The target was a STAS domain-containing protein from Streptomyces, possibly just one domain of it. Its site was a largely helical surface bordered by loops, and the binder was a nanobody.

Target sequence: MGTRIALSPGGRAATLTVDSDIDDRARPGIESAAARLPFTVRYLTLDLARVDFVDSSLLHVLRTVDLSVSGRGGLLRVRGLRPQPSRLLTLAADLWPEARWQAYAATAGSN

Starting nanobody: DVQLVESGGGLVQPGGSLRLSCAASESIAGSLLLAWYRQGPGEQRELVAVITSIGRTKYADSVKGRFTISRDNAKNMVYLLMSNLRPEDTAVYYCNRYDGRPWGQGTQVTVSS

Predicted complex (target, then binder):
Amino acid sequence: MGTRIALSPGGRAATLTVDSDIDDRARPGIESAAARLPFTVRYLTLDLARVDFVDSSLLHVLRTVDLSVSGRGGLLRVRGLRPQPSRLLTLAADLWPEARWQAYAATAGSN
Amino acid sequence: DVQLVESGGGLVQPGGSLRLSCAASESIAGSLLLAWYRQGPGEQRELVAVITSIGRTKYADSVKGRFTISRDNAKNMVYLLMSNLRPEDTAVYYCNRYDGRPWGQGTQVTVSS
């Protein structure tokens, strides 16, 4: 299984752990897992500590998951960016300074 | 997976121009990021240019002012217009959705007098 969900006691927070490369094949599973989170979840962590490699699908995943979580009044953060995924988010932050890419890159750098 | 097929390479003199094309097997209209890379002899593959879904671009310093990336979503095409070509631009050029696998075969550009 390339995507796992863990809920906090009380169900207010969740961690979505990805254990595979993030490409078009992985994208639906990740987005689906986020969409099925209980509405009580206000704080979602996307844990990428085991993800060595991504293509631009990571940007699509983050956009979709962030919209889902923020639409219920919640917050998304990213944890555990390895060097290659970090380079993509840094590039995205440069190309879209008005979007949340900088925030994801900054918070994920705190291991 | 979307397949991206590069074409339009060839032999060109220094100072010349060439337009590379990249045909996608599926719609690129929703693709947030599309890119051209190149790999010279004995070198690592390097990012040359990127374009976003809304048309913002970024270029490697070595090609700024000489290369232009563009996309035609209706035709599912990505282009790289290369101008004022130099011998150091000699490389195999690849179109990609940013580090996506598998890589295409690429298209050879050779700049030589």

On the target, Leu59, Leu88, Leu91, Leu95 and Trp96 formed a hydrophobic patch, with His60, Arg63 and Asp94 nearby and Asp24, Phe53 and Asp55 in loops. Numbering is sequential along each chain, not by an antibody scheme. All structures and binding effects here came from computation rather than measurement. Each variant was made from the best design so far, the template.

The first mutation was Leu32Asn in CDR1, where the leucine lay against the target's Leu59, His60, Arg63 and Trp96. The variant scored below the template. Asparagine hydrogen-bonded to His60 but gave up the packing, suggesting that a polar bond was poor compensation for nonpolar contact here.

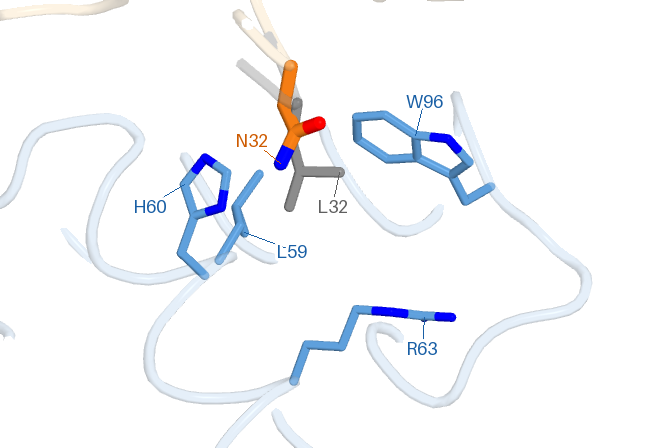
Leu32Asn, with the old side chain gray, the new one orange, and target residues Leu59, His60, Arg63 and Trp96 blue. Each close-up shows one of several predicted models, with close polar atoms joined by dashes; only those that persist from model to model count as bonds in the text.

In CDR3, Arg97Leu replaced an arginine that formed a salt bridge with target Asp24 and backbone hydrogen bonds with target Ser56. It was predicted to weaken binding. Leucine kept a backbone link to Ser56 but could not pair with the carboxylate, and the binder's Asp1 also parted from target Arg25. Lost charge pairing was the likely cost.

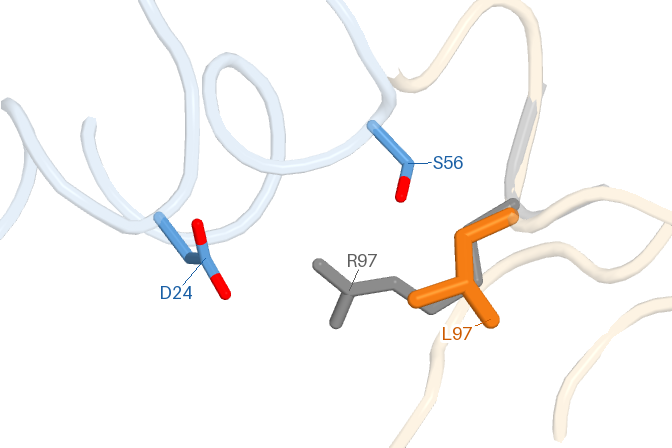
Arg97Leu beside target Asp24 and Ser56.

Ile54Trp enlarged a CDR2 residue that only grazed the target's Trp96. This variant ranked below the template. The new indole found no lasting partner, so its bulk apparently bought nothing, although the contacts did not explain why it did harm.

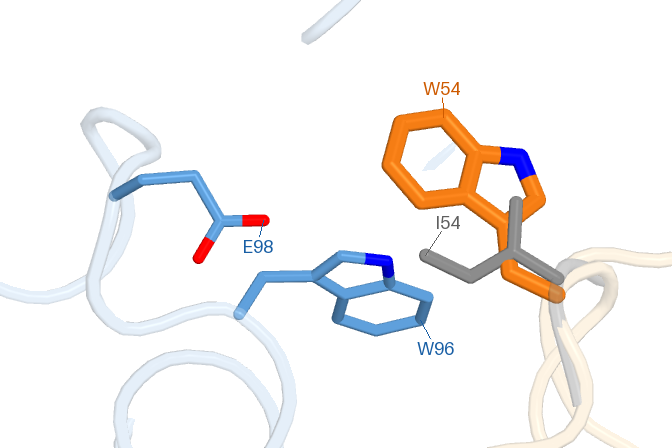
Ile54Trp with target Trp96 and Glu98.

Thr52Phe/Arg56Ile/Lys58Arg changed CDR2 more broadly. The threonine had rested on target Leu95 and Trp96, the arginine had bonded to the Leu95 backbone and paired with target Glu98, and the lysine had paired with target Asp94. Predicted binding fell sharply, and the nanobody could not be placed reliably. Phenylalanine may have been too large for the threonine's space, but no single mutation could be blamed.

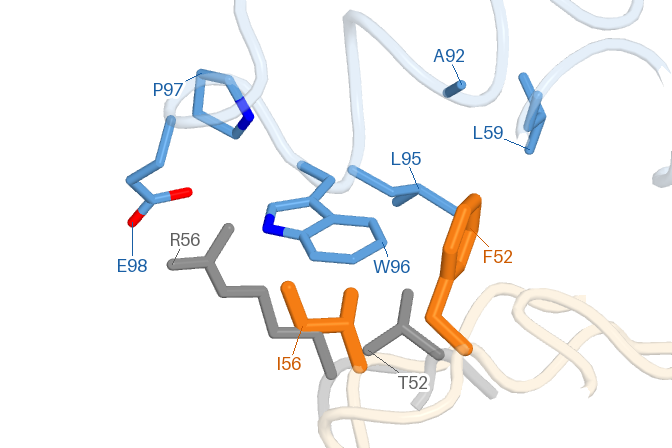
Thr52Phe and Arg56Ile near target Leu95, Trp96 and Glu98.

Gly100His added a side chain in CDR3, where glycine made only glancing contact with target Asp55. The variant scored above the template and took its place. Histidine lay against Asp55 and hydrogen-bonded to it, which probably put unused space to work and outweighed the loss of the salt bridge between binder Asp1 and target Arg25.

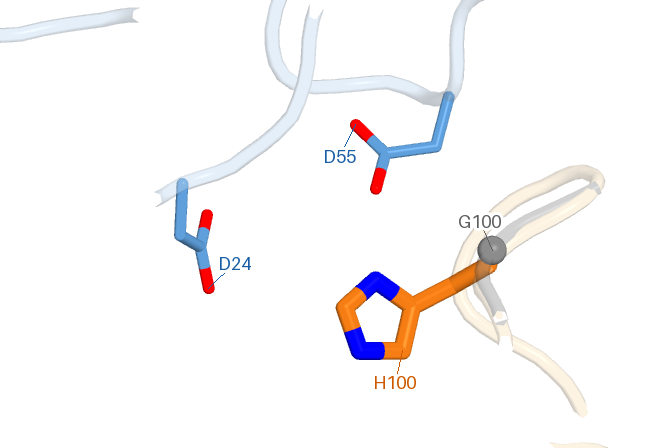
Gly100His beside target Asp24 and Asp55.

Next came Gly30Asn/Leu33Gly/Arg101Gly. The glycine had brushed target His60, the leucine had packed against target Leu59, and the arginine had leaned on target Phe53. The combination scored far below the template, with no dependable binding pose. Stripping side chains from both CDR1 and CDR3 plausibly removed packing and loosened the loops, though the individual effects were not separated.

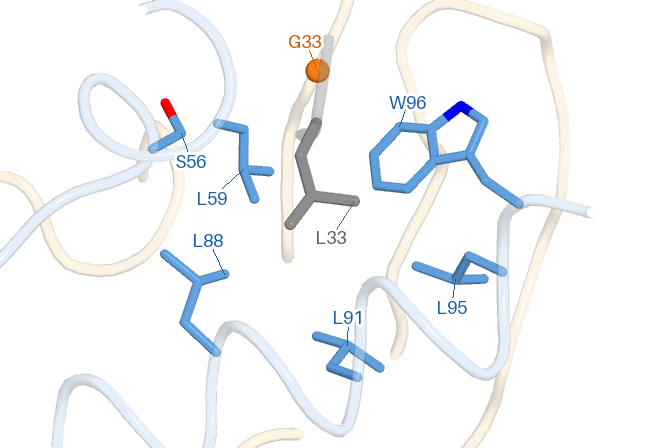
Leu33Gly, laid onto the earlier design's pose, among target Ser56, Leu59, Leu91, Leu95 and Trp96.

Asp99Ser shortened a CDR3 residue that touched target Phe53 and hydrogen-bonded to target Gln84. Binding was predicted to weaken. Serine still met Phe53 but no longer bonded to Gln84, presumably because the carboxylate had the reach and geometry to accept that bond and the hydroxyl did not.

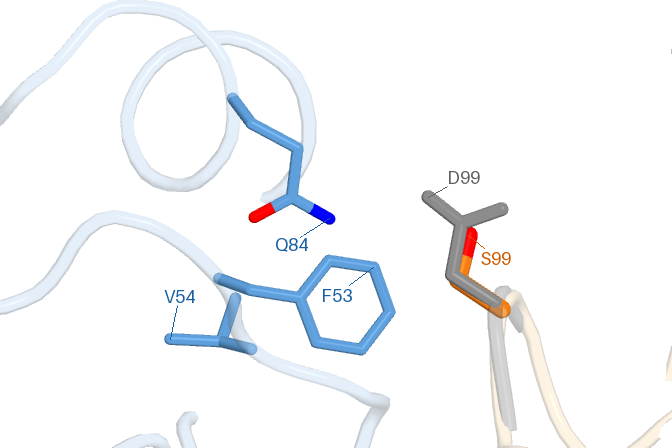
Asp99Ser with target Phe53, Val54 and Gln84.

Back in CDR2, Lys58His exchanged the lysine that lay along target Asp94 and formed a salt bridge with it. The result was essentially level, and the template stayed. Histidine settled on target Leu91, while binder Val50 lost its packing against target Leu91 and Leu95. Gains and losses seemed to cancel, so the salt bridge looked replaceable.

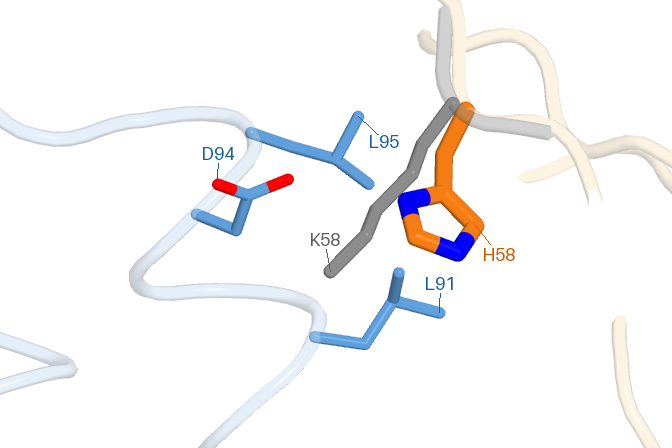
Lys58His near target Leu91, Asp94 and Leu95.

Lys58His/Asp99Asn/His100Arg combined that mutation with changes in CDR3. On the target, the lysine had engaged Asp94, the aspartate Phe53 and Gln84, and the histidine Asp55. This variant fell below the template. The new histidine contacted target Leu91 and Asp94, and the asparagine touched Phe53 and Asp55 but lacked the Gln84 bond. Binder Arg100 paired with target Asp24 as binder Arg97 let go of it, so the arginines may have competed. Some hydrophobic packing by binder Leu32 and Val50 also disappeared.

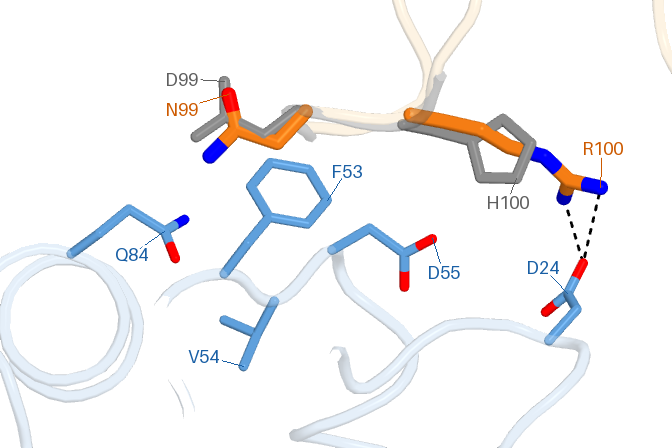
Asp99Asn and His100Arg among target Asp24, Phe53, Asp55 and Gln84.

In Gly30Asp/Arg56Lys/His100Arg, the outgoing glycine had skimmed target His60, the arginine had packed against target Leu95 and bonded to its backbone, and the histidine had held target Asp55. Together the mutations were predicted to weaken binding. The aspartate remained peripheral, and the lysine kept only the packing. Binder Arg100 formed salt bridges with target Asp24 and Asp55 and a hydrogen bond with target Ser57, so the contacts did not readily explain the decline. Removing water from charged groups can cost more than pairing them returns.

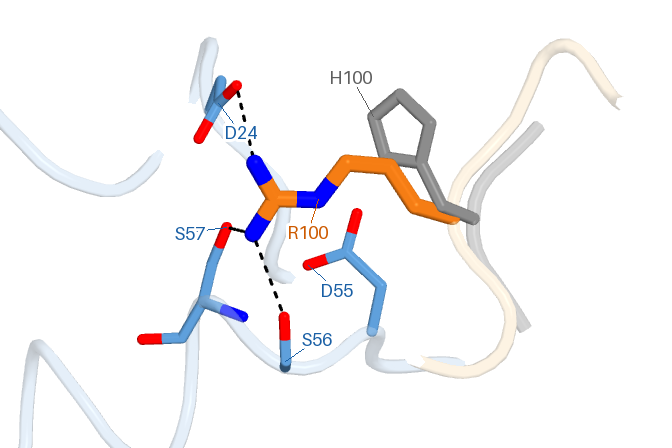
His100Arg with target Asp24, Asp55, Ser56 and Ser57.

Leu32Ile/Thr52Asn/Lys58His worked around the hydrophobic patch. The leucine had covered target Leu59, His60 and Trp96, the threonine target Leu95 and Trp96, and the lysine target Asp94. Predicted binding strengthened, and this became the template. Isoleucine and asparagine kept their predecessors' packing partners and histidine moved onto target Leu91, although binder Val50 lost contact with Leu95. The asparagine also hydrogen-bonded to the Leu95 backbone. That bond was a plausible source of the gain, since Lys58His alone had been neutral, but its effect could not be separated from that of Leu32Ile.

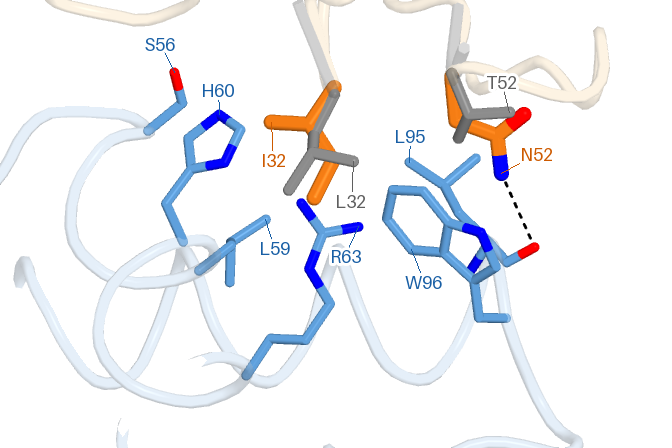
Leu32Ile and Thr52Asn against target Leu59, His60, Leu95 and Trp96.

Arg56Lys was then tried alone. Here the arginine touched target Leu95, bonded to its backbone and paired with target Glu98. The variant scored about the same and was not carried forward. Lysine retained just the Leu95 packing, which suggested that the arginine's polar contacts contributed little.

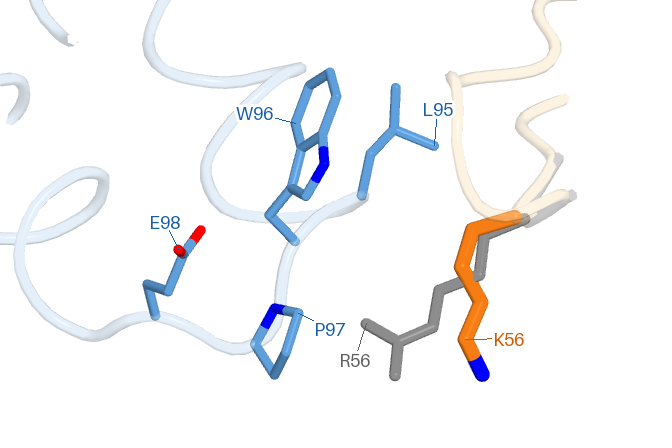
Arg56Lys beside target Leu95, Trp96, Pro97 and Glu98.

Ser53Asp put a negative charge in CDR2, where serine had scarcely reached target Trp96. It was predicted to strengthen binding and entered the template. The aspartate formed a salt bridge with target Arg63 and a hydrogen bond with Trp96. Binder Ile32 now also packed against Arg63, and binder Ile54 against Trp96, while binder Arg56 lost its polar contacts. A carboxylate probably suited this spot because a positive charge and an indole donor were both within reach.

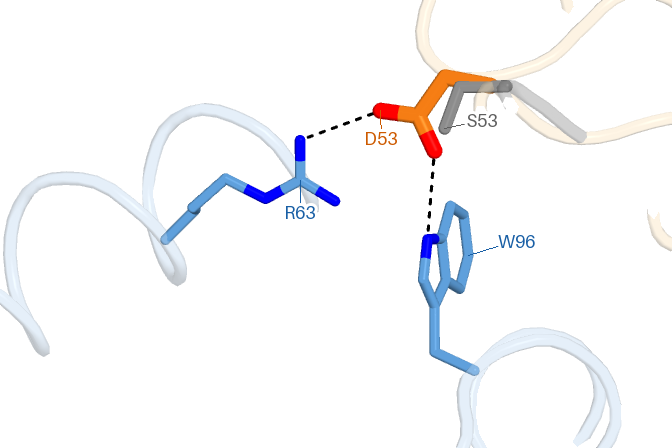
Ser53Asp with target Arg63 and Trp96.

Ile32Phe/Tyr98Ile/Asp99Glu altered CDR1 and CDR3 together. On the target, the isoleucine had contacted Leu59, His60, Arg63 and Trp96, the tyrosine ring Leu88 and Leu91, and the aspartate Phe53, Asp55 and Gln84. The variant landed far below the template. Phenylalanine kept the same partners, but binder Ile98 held only its backbone bond to target Ser56, and glutamate missed Gln84. The binder's Leu33 and Ile54 also lost some packing. Uncovering the target's leucines and losing the Gln84 bond were likely contributors, though crowding by phenylalanine remained possible.

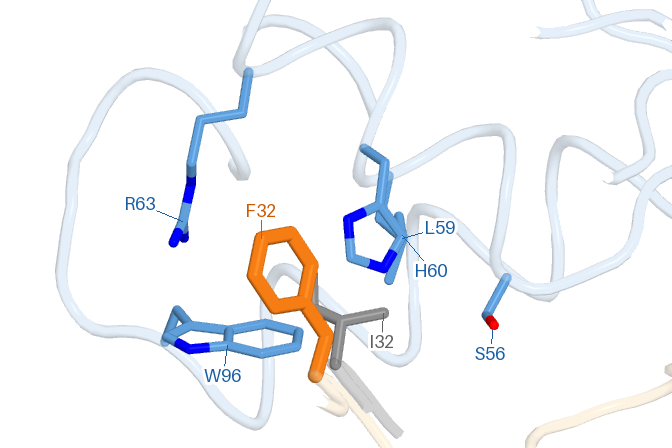
Ile32Phe among target Leu59, His60, Arg63 and Trp96.

Ile32Leu/Asp53Gly/Arg101Phe replaced that same isoleucine, the aspartate linking target Arg63 and Trp96, and the arginine resting on target Phe53. A large loss of binding was predicted. Leucine kept its place on the patch but missed Arg63, glycine hardly touched Trp96, and phenylalanine made no stable contact. The binder's Ile54, Asp99 and His100 lost contacts too. Removing the carboxylate probably mattered, given the earlier effect of Ser53Asp, but the CDR3 mutation may have shared the cost.

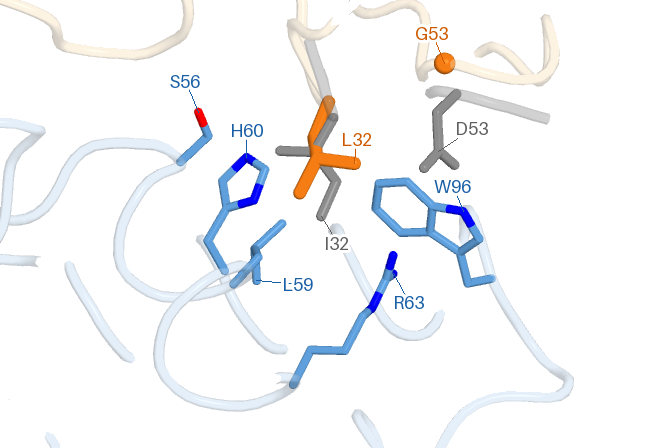
Ile32Leu and Asp53Gly near target Leu59, His60, Arg63 and Trp96.

Ile32Ser placed a small polar residue where isoleucine spanned target Leu59, His60, Arg63 and Trp96. It scored below the template. Serine hydrogen-bonded to His60 and still touched Trp96, but left Leu59 and Arg63, and the binder's Leu33 and Arg97 lost contacts with target Ser56. As with asparagine at this position, a hydrogen bond apparently could not replace a branched hydrophobic side chain.

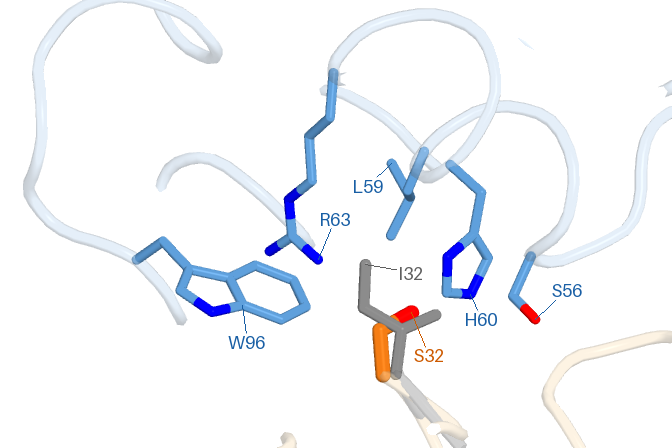
Ile32Ser with target Ser56, Leu59, His60, Arg63 and Trp96.

The best design overall carried Leu32Ile/Thr52Asn/Ser53Asp/Lys58His/Gly100His. It scored far above the starting nanobody, and its interface was predicted with confidence.

Final nanobody: DVQLVESGGGLVQPGGSLRLSCAASESIAGSILLAWYRQGPGEQRELVAVINDIGRTHYADSVKGRFTISRDNAKNMVYLLMSNLRPEDTAVYYCNRYDHRPWGQGTQVTVSS

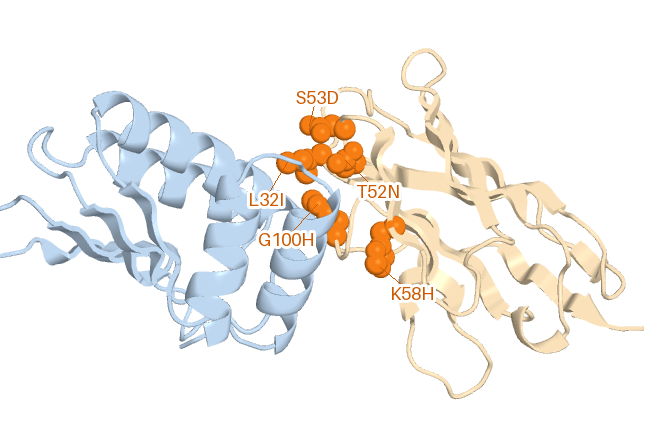
The whole final complex, with the target pale blue, the binder pale orange, and side chains that differ from the start as orange spheres.

The predictions favored a binder that covered the target's hydrophobic patch and placed well-fitted polar groups around it. At binder position 32, that meant isoleucine or leucine against target Leu59, His60 and Trp96. Binder Leu33 and Tyr98 extended the cover, the tyrosine over target Leu88 and Leu91, although both were changed only alongside other residues. In CDR2, the preference was for aspartate at 53, facing target Arg63 and Trp96, and probably a compact residue such as asparagine at 52, bonding to the target's Leu95 backbone. In CDR3, it was for Arg97 opposite target Asp24, Asp99 opposite target Gln84 and His100 on target Asp55, with less direct support for Arg101 on target Phe53. Binder positions 56 and 58 were more forgiving, accepting lysine and histidine respectively.

The predictions disfavored small polar residues at binder position 32, tryptophan at 54, and giving up the polar side-chain contacts at 97 or 99. The steepest losses came from combinations that removed interface side chains or introduced phenylalanine. Neither variant with arginine at 100 improved on its template despite new salt bridges, so extra charge pairs alone were a poor guide to predicted binding.